Engineer: A loop tryptophan stands out at this site on Rhodococcus uroporphyrin-III C-methyltransferase. The target sequence is MGPIELVRAYDARGTKKTSPTFLVDRLWPRGIAKADLDCDAWIKEVAPSTQLRTWFGHQADRFPEFRTRYLQELDTNRAAAQPIVEAARNGTVVLLYSAKDLEHNQAVVLREWISNQF

The starting nanobody, numbered sequentially rather than by an antibody scheme, is QVQLQESGGGLVQAGGSLRLSCAASGGLSSLNTLAWFRQAPGKAREFAAGIESFFGSTDYEDSVKGRFTISRDNAKNTMYLQMNSLKPEDTAVYYCAASKIVFLRLRTMSDFAAYWGKGTQVTVSS

Here is the predicted structure of the unmutated complex.
């Protein structure tokens, strides 16, 4: 399995990708034009459910429960992640996300989940 | 699960036109990216045209740009490829492809999960 790199969409804006790159937010990042984000695909269905995302509300103290619930969502929606899992089998993958908190976001949990598929 | 079925292929003289159809069982409205690929004898399958519904983007392979038009009709659950000014070089099996993913790079859709039709032959005689 290749490395899974996490990059904020706002930091990737205006840069050219070098690896398979997927946006893993349910909503398109505010203020980024389509032309400014070099990304293969936007996989909305892999993101946390709207209910879970709204409940989490970027509150870091809720992250342990958010992680548990999002891992459960991924276990019941494995098909949505398969394009990323297959890309990771063959090399480096980049996950783009919009959250400001680099440590308490869905991309961190998704990387953990994907790594456990190997 | 989505199943795709192409129709409208056939034999046509150079300079002629054909319209390919791709019917999607299970509905077209849940499919965010649609494309046509083609495979000429002895060659790799290649992107011809694509359309995605979120941003409304289209893309065309350079050799078909201006001659081919991709479109979709959600009410009829059908995607179309209008092919005008056909050339012998357009002879190929044409495949429709669809995905629930929003592809921002339409040309690379075949590298990821997608639904595929069985193909329809287009033959352009000189």
């Amino acid at each position: 399995m290749g490395p899974i790199e996490l990059v904020r969409a706002y930091d990737a804006r205006g840069t050219k990708k070098t690896s398979p790159t997927f946006l893993v937010d349910r909503l398109w990042p505010r203020g980024i034009a389509k032309a400014d984000l070099d990304c293969d695909a936007w996989i909305k269905e892999v993101a946390p459910s709207t209910q879970l995302r709204t409940w989490f509300g970027h509150q870091a103290d809720r992250f342990p429960e958010f992680r548990t619930r999002y891992l459960q969502e991924l276990d019941t929606n494995r098909a949505a992640a398969q394009p990323i899992v297959e890309a990771a089998r063959n090399g480096t993958v980049v996950l783009l996300y919009s959250a400001k908190d680099l440590e308490h976001n869905q991309a961190v949990v998704l990387r953990e989940w994907i790594s456990n598929q190997f | 699960q989505v199943q795709l079925q192409e129709s409208g292929g056939g034999l046509v003289q150079a300079g002629g036109s054909l319209r390919l159809s791709c019917a999607a069982s299970g509905g077209l409205s849940s499919l965010n990216t649609l494309a046509w690929f083609r495979q000429a004898p002895g060659k790799a399958r290649e992107f011809a045209a694509g359309i995605e519904s979120f941003f409304g983007s289209t893309d065309y392979e350079d050799s078909v740009k201006g001659r081919f038009t991709i479109s979709r009709d959600n009410a009829k659950n059908t995607m179309y490829l209008q092919m005008n000014s056909l050339k012998p070089e357009d002879t190929a099996v044409y495949y429709c492809a669809a995905s629930k993913i929003v592809f921002l790079r339409l040309r690379t859709m075949s590298d990821f999960a997608a639904y595929w039709g069985k193909g329809t032959q287009v033959t352009v005689s000189s």

How does it sit?

Analyst: All structures and binding effects here are predicted by computation, not measured. That tryptophan is the target's Trp42, and the binder's CDR3 runs alongside it, with backbone hydrogen bonds from Val102 to Trp42 and from Leu104 and Arg105 to target Asp40. CDR2 meets target Trp28, Lys34 and Trp42. Each design is compared with the parent, the best so far.

Engineer: What does valine in place of Phe54, in CDR2, do?

Analyst: Predicted binding is essentially unchanged, so the parent stays. Phenylalanine packs on the target's Trp42, whereas valine only grazes Trp42 and Lys44. The ring seems dispensable.

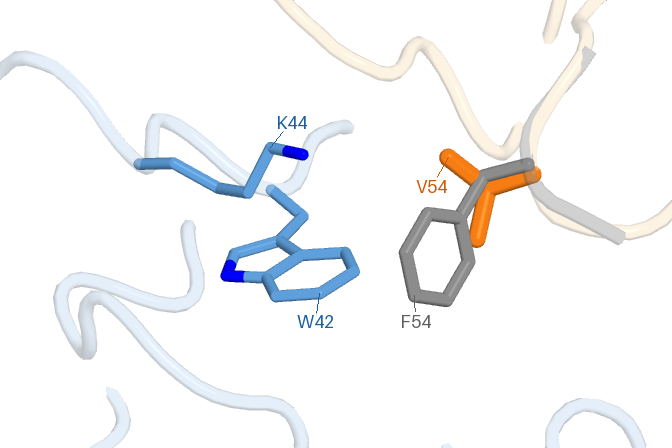
Valine in place of Phe54 near Trp42 and Lys44, with the old side chain gray, the new orange and target residues blue. Here and below, any dashes link polar atoms that lie close in one sampled model; the text follows the consensus of the predictions, so the two can differ.

Engineer: And glutamine in place of Thr108, in CDR3?

Analyst: That design is a poorer predicted binder. Threonine hardly reaches target Asp40, while glutamine hydrogen-bonds to it, and binder Lys100 gains contact with target Glu45. These additions leave the decline unexplained.

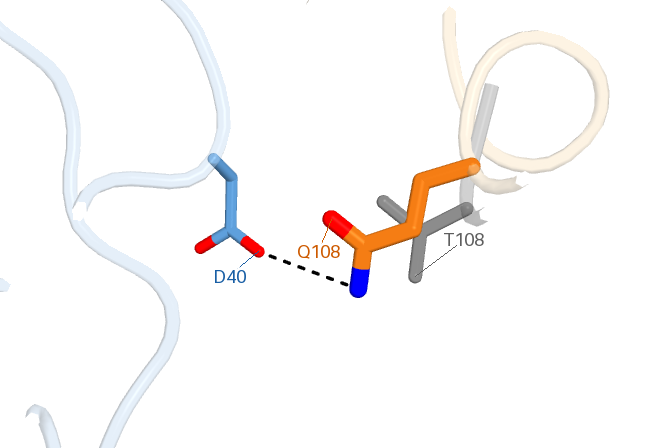
Glutamine in place of Thr108, beside target Asp40.

Engineer: Suppose we combine valine in place of Phe54, proline in place of Arg105 and arginine in place of Phe112.

Analyst: The modelled interface deteriorates sharply. Arg105 has a salt bridge to target Asp38 besides its backbone bond, and Phe112 rests on target Phe22 and Pro83. Neither replacement holds a steady contact, and proline has no backbone NH to donate. Valine alone is neutral, which points to the CDR3 substitutions without separating them.

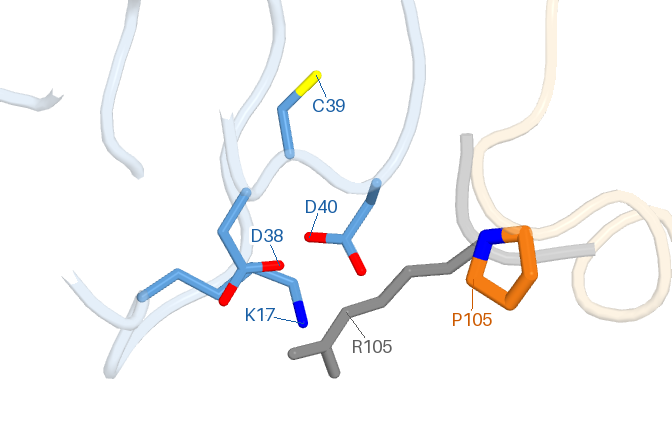
Proline in place of Arg105, with target Lys17, Asp38 and Asp40.

Engineer: What about glycine in place of Ser57, in CDR2?

Analyst: It is predicted to bind about equally, and the parent is kept. Serine's hydrogen bond to target Lys34 goes, but binder Glu52 forms a salt bridge with that lysine, perhaps compensating.

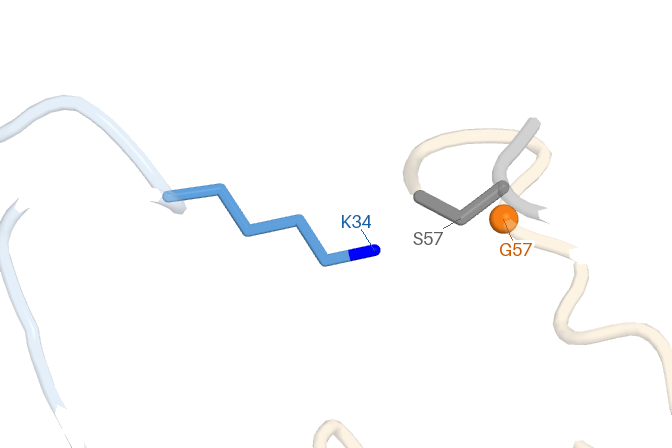
Glycine in place of Ser57, near target Lys34.

Engineer: How about glutamate in place of Ser57, aspartate in place of Val102 and proline in place of Phe112?

Analyst: This is a far poorer predicted binder, with no reliable pose to read contacts from. In the parent, Val102 packs on target Trp42 and Phe112 on target Phe22 and Pro83. A charge and a proline plausibly suit those nonpolar surfaces badly, but no single substitution can be blamed.

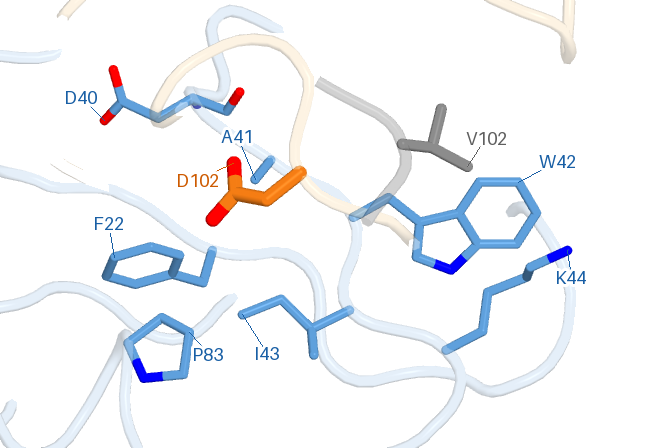
Aspartate in place of Val102, laid onto the parent's pose, with target Ala41, Trp42 and Ile43.

Engineer: What happens with aspartate in place of Phe54?

Analyst: The design is predicted to bind worse. Aspartate keeps contact with target Trp42 and adds a salt bridge to Lys44. However, binder Leu104 loses its backbone bond to target Asp40, and binder Ile101 leaves target Pro83. Making that bridge with a short side chain may pull CDR3 out of position.

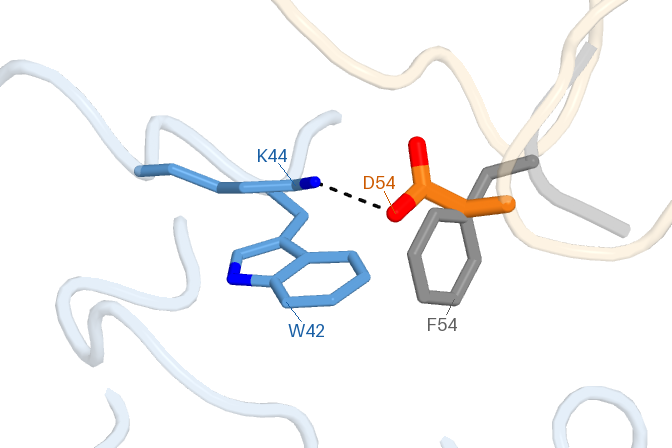
Aspartate in place of Phe54, with target Trp42 and Lys44.

Engineer: And tyrosine in place of Phe55, in CDR2?

Analyst: The modelled interface deteriorates greatly, and no dependable pose emerges. Phenylalanine packs against target Trp28 and Lys34. Tyrosine adds only a hydroxyl, so I infer that there is little room, or no partner, for a polar tip.

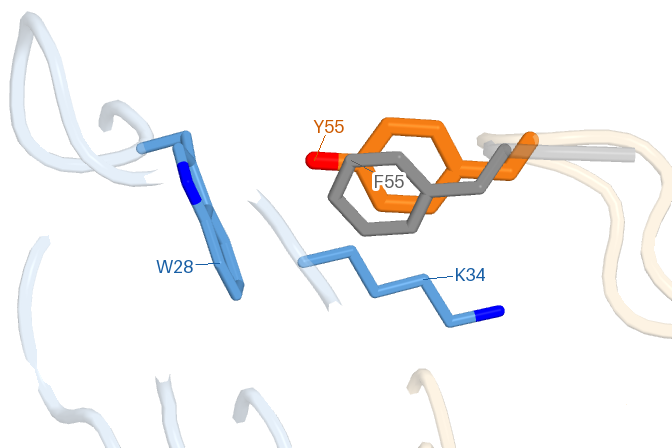
Tyrosine in place of Phe55, with target Trp28 and Lys34.

Engineer: What does serine in place of Arg105 give?

Analyst: A poorer predicted binder. The backbone bond to target Asp40 survives, but the salt bridge to Asp38 and packing on Lys17 and Asp40 disappear. Arginine apparently contributes despite the like charge of the target's Lys17.

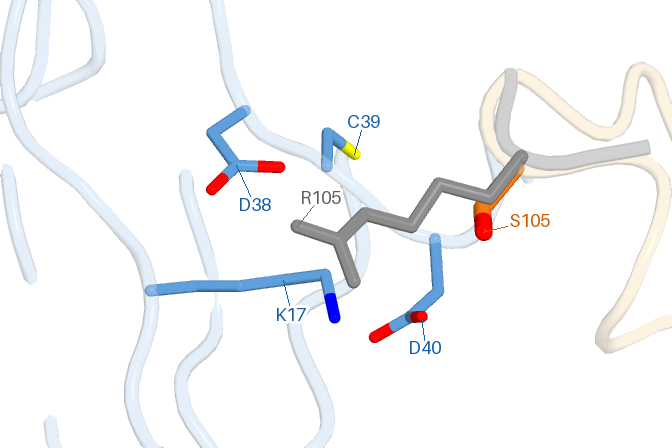
Serine in place of Arg105, with target Lys17, Asp38 and Asp40.

Engineer: How does serine in place of Phe55 fare?

Analyst: It is predicted to bind worse. Serine hydrogen-bonds to target Lys34, which also gains a salt bridge from binder Glu52, but the ring's packing on target Trp28 is gone. Polar contacts seem an inadequate substitute.

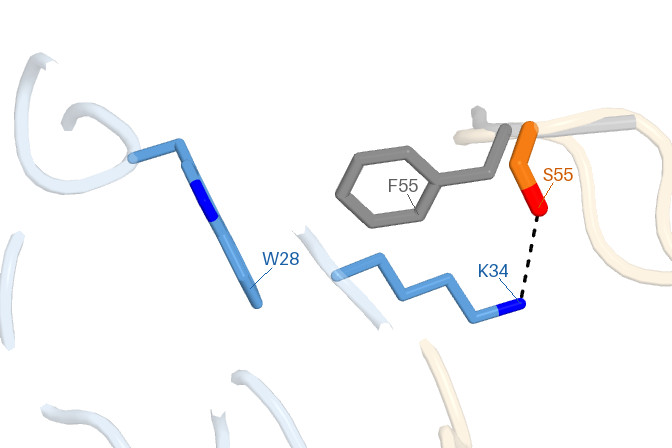
Serine in place of Phe55, with target Trp28 and Lys34.

Engineer: Consider valine in place of Phe54, serine in place of Thr108 and arginine in place of Asp111, in CDR3.

Analyst: The modelled interface improves, and this design becomes the parent. Ser108 packs on and hydrogen-bonds to target Asp40, which threonine only brushes. Arg111 skims target Pro20, Ala87 and Asn90, where aspartate has no steady contact, and binder Phe112 gains Ala87. Val54 again touches lightly and is neutral alone, so the gain probably comes from CDR3, though neither substitution there is isolated.

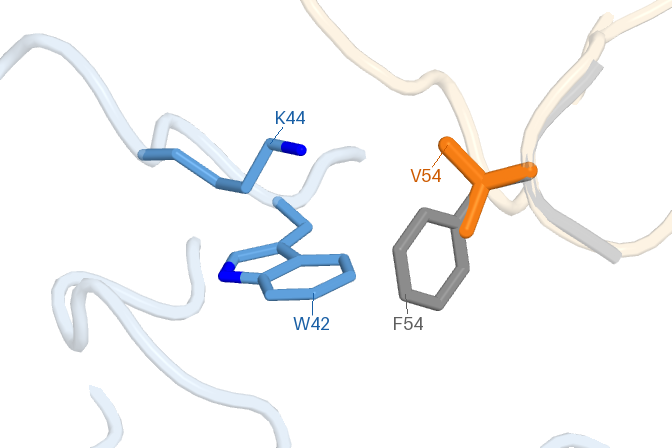
Valine in place of Phe54, with target Trp42 and Lys44.

Engineer: On that parent, what about glycine in place of Arg105?

Analyst: Predicted binding is worse. Both the salt bridge to target Asp38 and the backbone bond to Asp40 vanish, perhaps because glycine loosens the loop. Binder Arg111 pairs with Asp40, apparently without making up the loss.

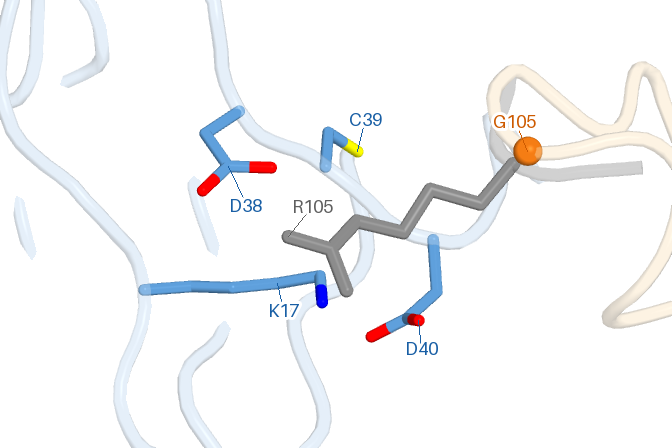
Glycine in place of Arg105, with target Asp38, Cys39 and Asp40.

Engineer: And glycine in place of Ser30, in CDR1?

Analyst: The modelled interface is comparable, so the parent stands. Neither residue has a lasting target contact. Binder Phe112 loses target Ala87, suggesting that this contact matters little.

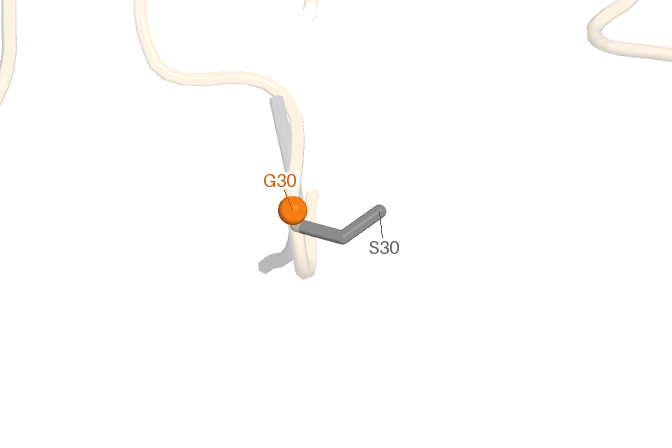
Glycine in place of Ser30, with no target residue close enough to draw.

Engineer: What comes of glutamate in place of Val54?

Analyst: It is a better predicted binder and takes over as parent. Where valine makes glancing contact, glutamate packs on target Trp42 and forms a salt bridge with Lys44. Aspartate makes those contacts too, but at CDR3's expense. Glutamate's extra methylene may let it reach without strain, although the two have different parents.

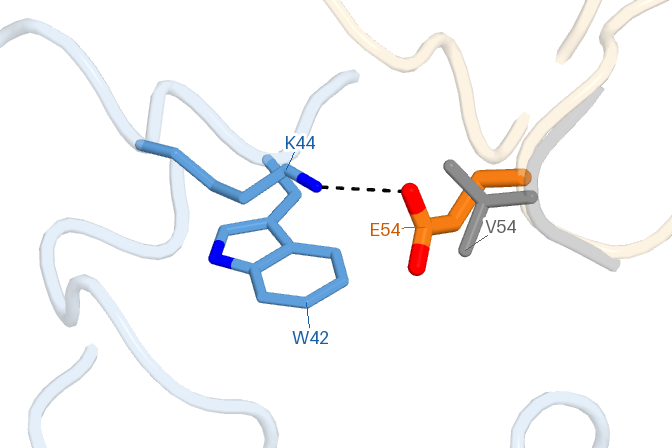
Glutamate in place of Val54, with target Trp42 and Lys44.

Engineer: How about arginine in place of Ile101, in CDR3?

Analyst: That design is predicted to bind much worse. Isoleucine packs on target Ile43 and Pro83. Arginine keeps both and hydrogen-bonds to the backbone of target Ala79 and Ala80, so lost contacts are not the explanation. Holding a charge against this nonpolar patch may cost more than those bonds repay.

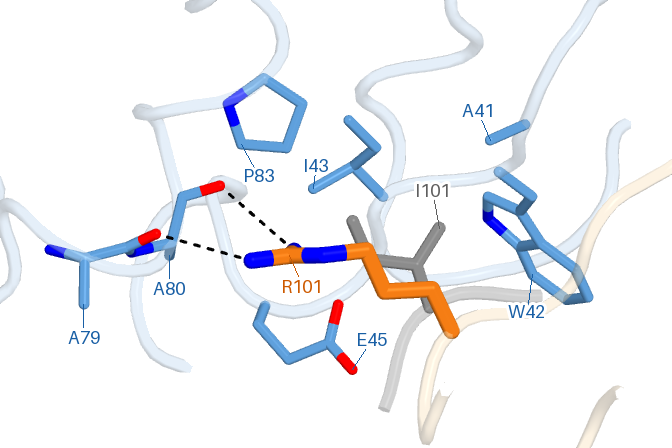
Arginine in place of Ile101, with target Ile43, Ala79, Ala80 and Pro83.

Engineer: And lysine in place of Leu104?

Analyst: The modelled interface deteriorates markedly. Leucine nestles against target Trp28, Lys34 and Cys39. Lysine keeps the backbone bond to Asp40 and hydrogen-bonds to the backbone of target Leu37, but gives up all that packing. A positive charge probably fits badly in a largely nonpolar spot beside Lys34.

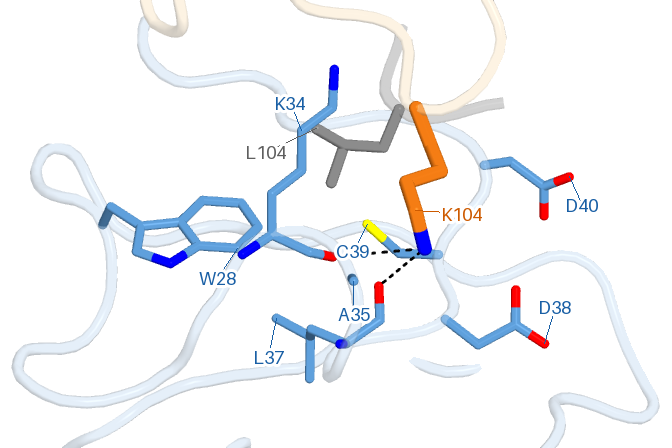
Lysine in place of Leu104, with target Trp28, Lys34, Leu37 and Cys39.

Engineer: What of isoleucine in place of Ser108, phenylalanine in place of Arg111 and isoleucine in place of Phe112?

Analyst: Together they make a far poorer predicted binder. Ile108 touches target Asp40 without serine's hydrogen bond, Phe111 finds no steady partner, and Ile112 keeps target Pro83 but loses Phe22 and Ala87. New salt bridges elsewhere do not rescue it. Losing the aromatic contact may matter, but the substitutions cannot be disentangled.

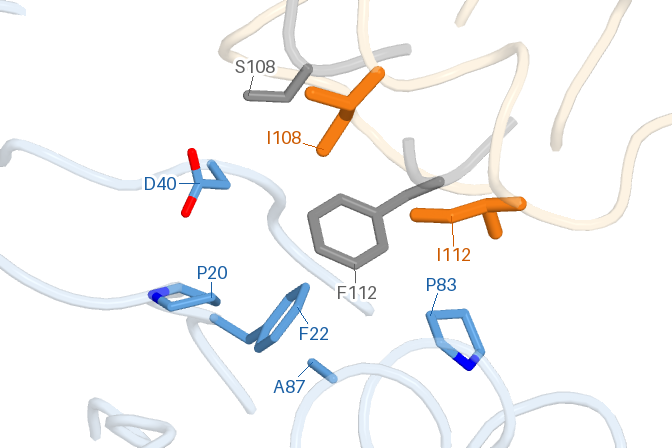
Isoleucine in place of both Phe112 and Ser108, with target Phe22, Asp40, Pro83 and Ala87.

Engineer: What does glutamine in place of Arg105 do?

Analyst: It is predicted to bind worse. The backbone bond to target Asp40 remains, but packing on Lys17 goes and the Asp38 salt bridge becomes a neutral hydrogen bond. As with serine and glycine, arginine's charge and reach seem to be missed.

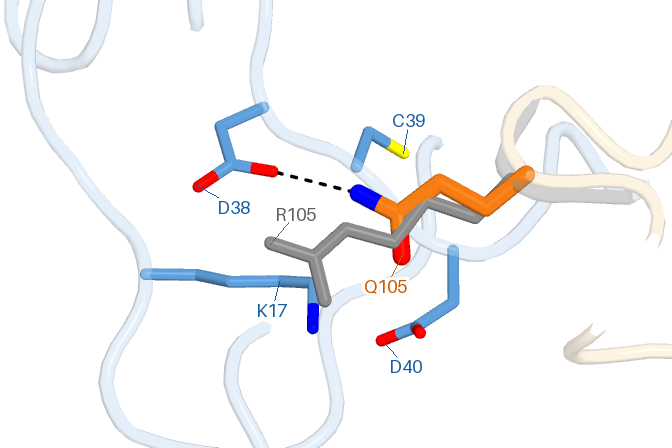
Glutamine in place of Arg105, with target Lys17, Asp38 and Asp40.

Engineer: Which design is best overall?

Analyst: The one with glutamate in place of Phe54, serine in place of Thr108 and arginine in place of Asp111. It is predicted to bind far better than the start, with a confidently modelled interface. Its sequence is QVQLQESGGGLVQAGGSLRLSCAASGGLSSLNTLAWFRQAPGKAREFAAGIESEFGSTDYEDSVKGRFTISRDNAKNTMYLQMNSLKPEDTAVYYCAASKIVFLRLRSMSRFAAYWGKGTQVTVSS

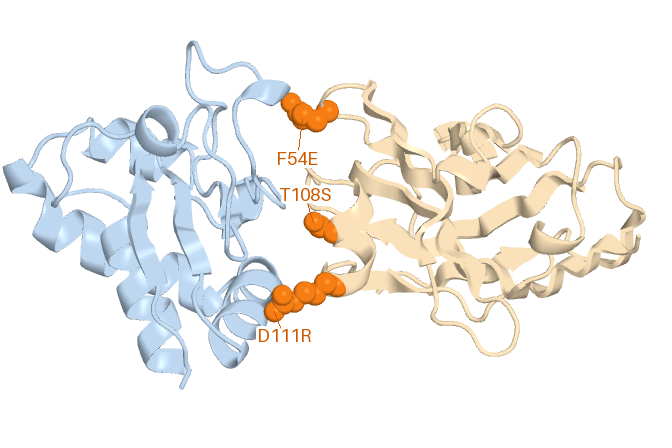
The final complex, with the target pale blue, the binder pale orange and side chains that differ from the start as orange spheres.

Engineer: So what does this target want from a binder?

Analyst: The predictions favor a CDR3 whose backbone pairs with target Asp40 and Trp42, surrounded by nonpolar side chains. Binder Phe55 and Leu104 cover target Trp28 and Lys34, and binder Ile101 covers target Ile43 and Pro83. Binder Val102 on Trp42 and Phe112 on Phe22 also look worth keeping, though they change only in combinations.

Charge is favored where it reaches a partner: binder Arg105 to target Asp38, and binder Glu54 to target Lys44. Binder Ser108 and Arg111 are supported only together, while positions 30 and 57 tolerate glycine. The predictions disfavor positive charge at binder positions 101 and 104, tyrosine or serine at 55, aspartate at 54, glutamine at 108 and every tested replacement of Arg105. An added hydrogen bond or salt bridge does not by itself make a better predicted binder, especially when existing packing is lost.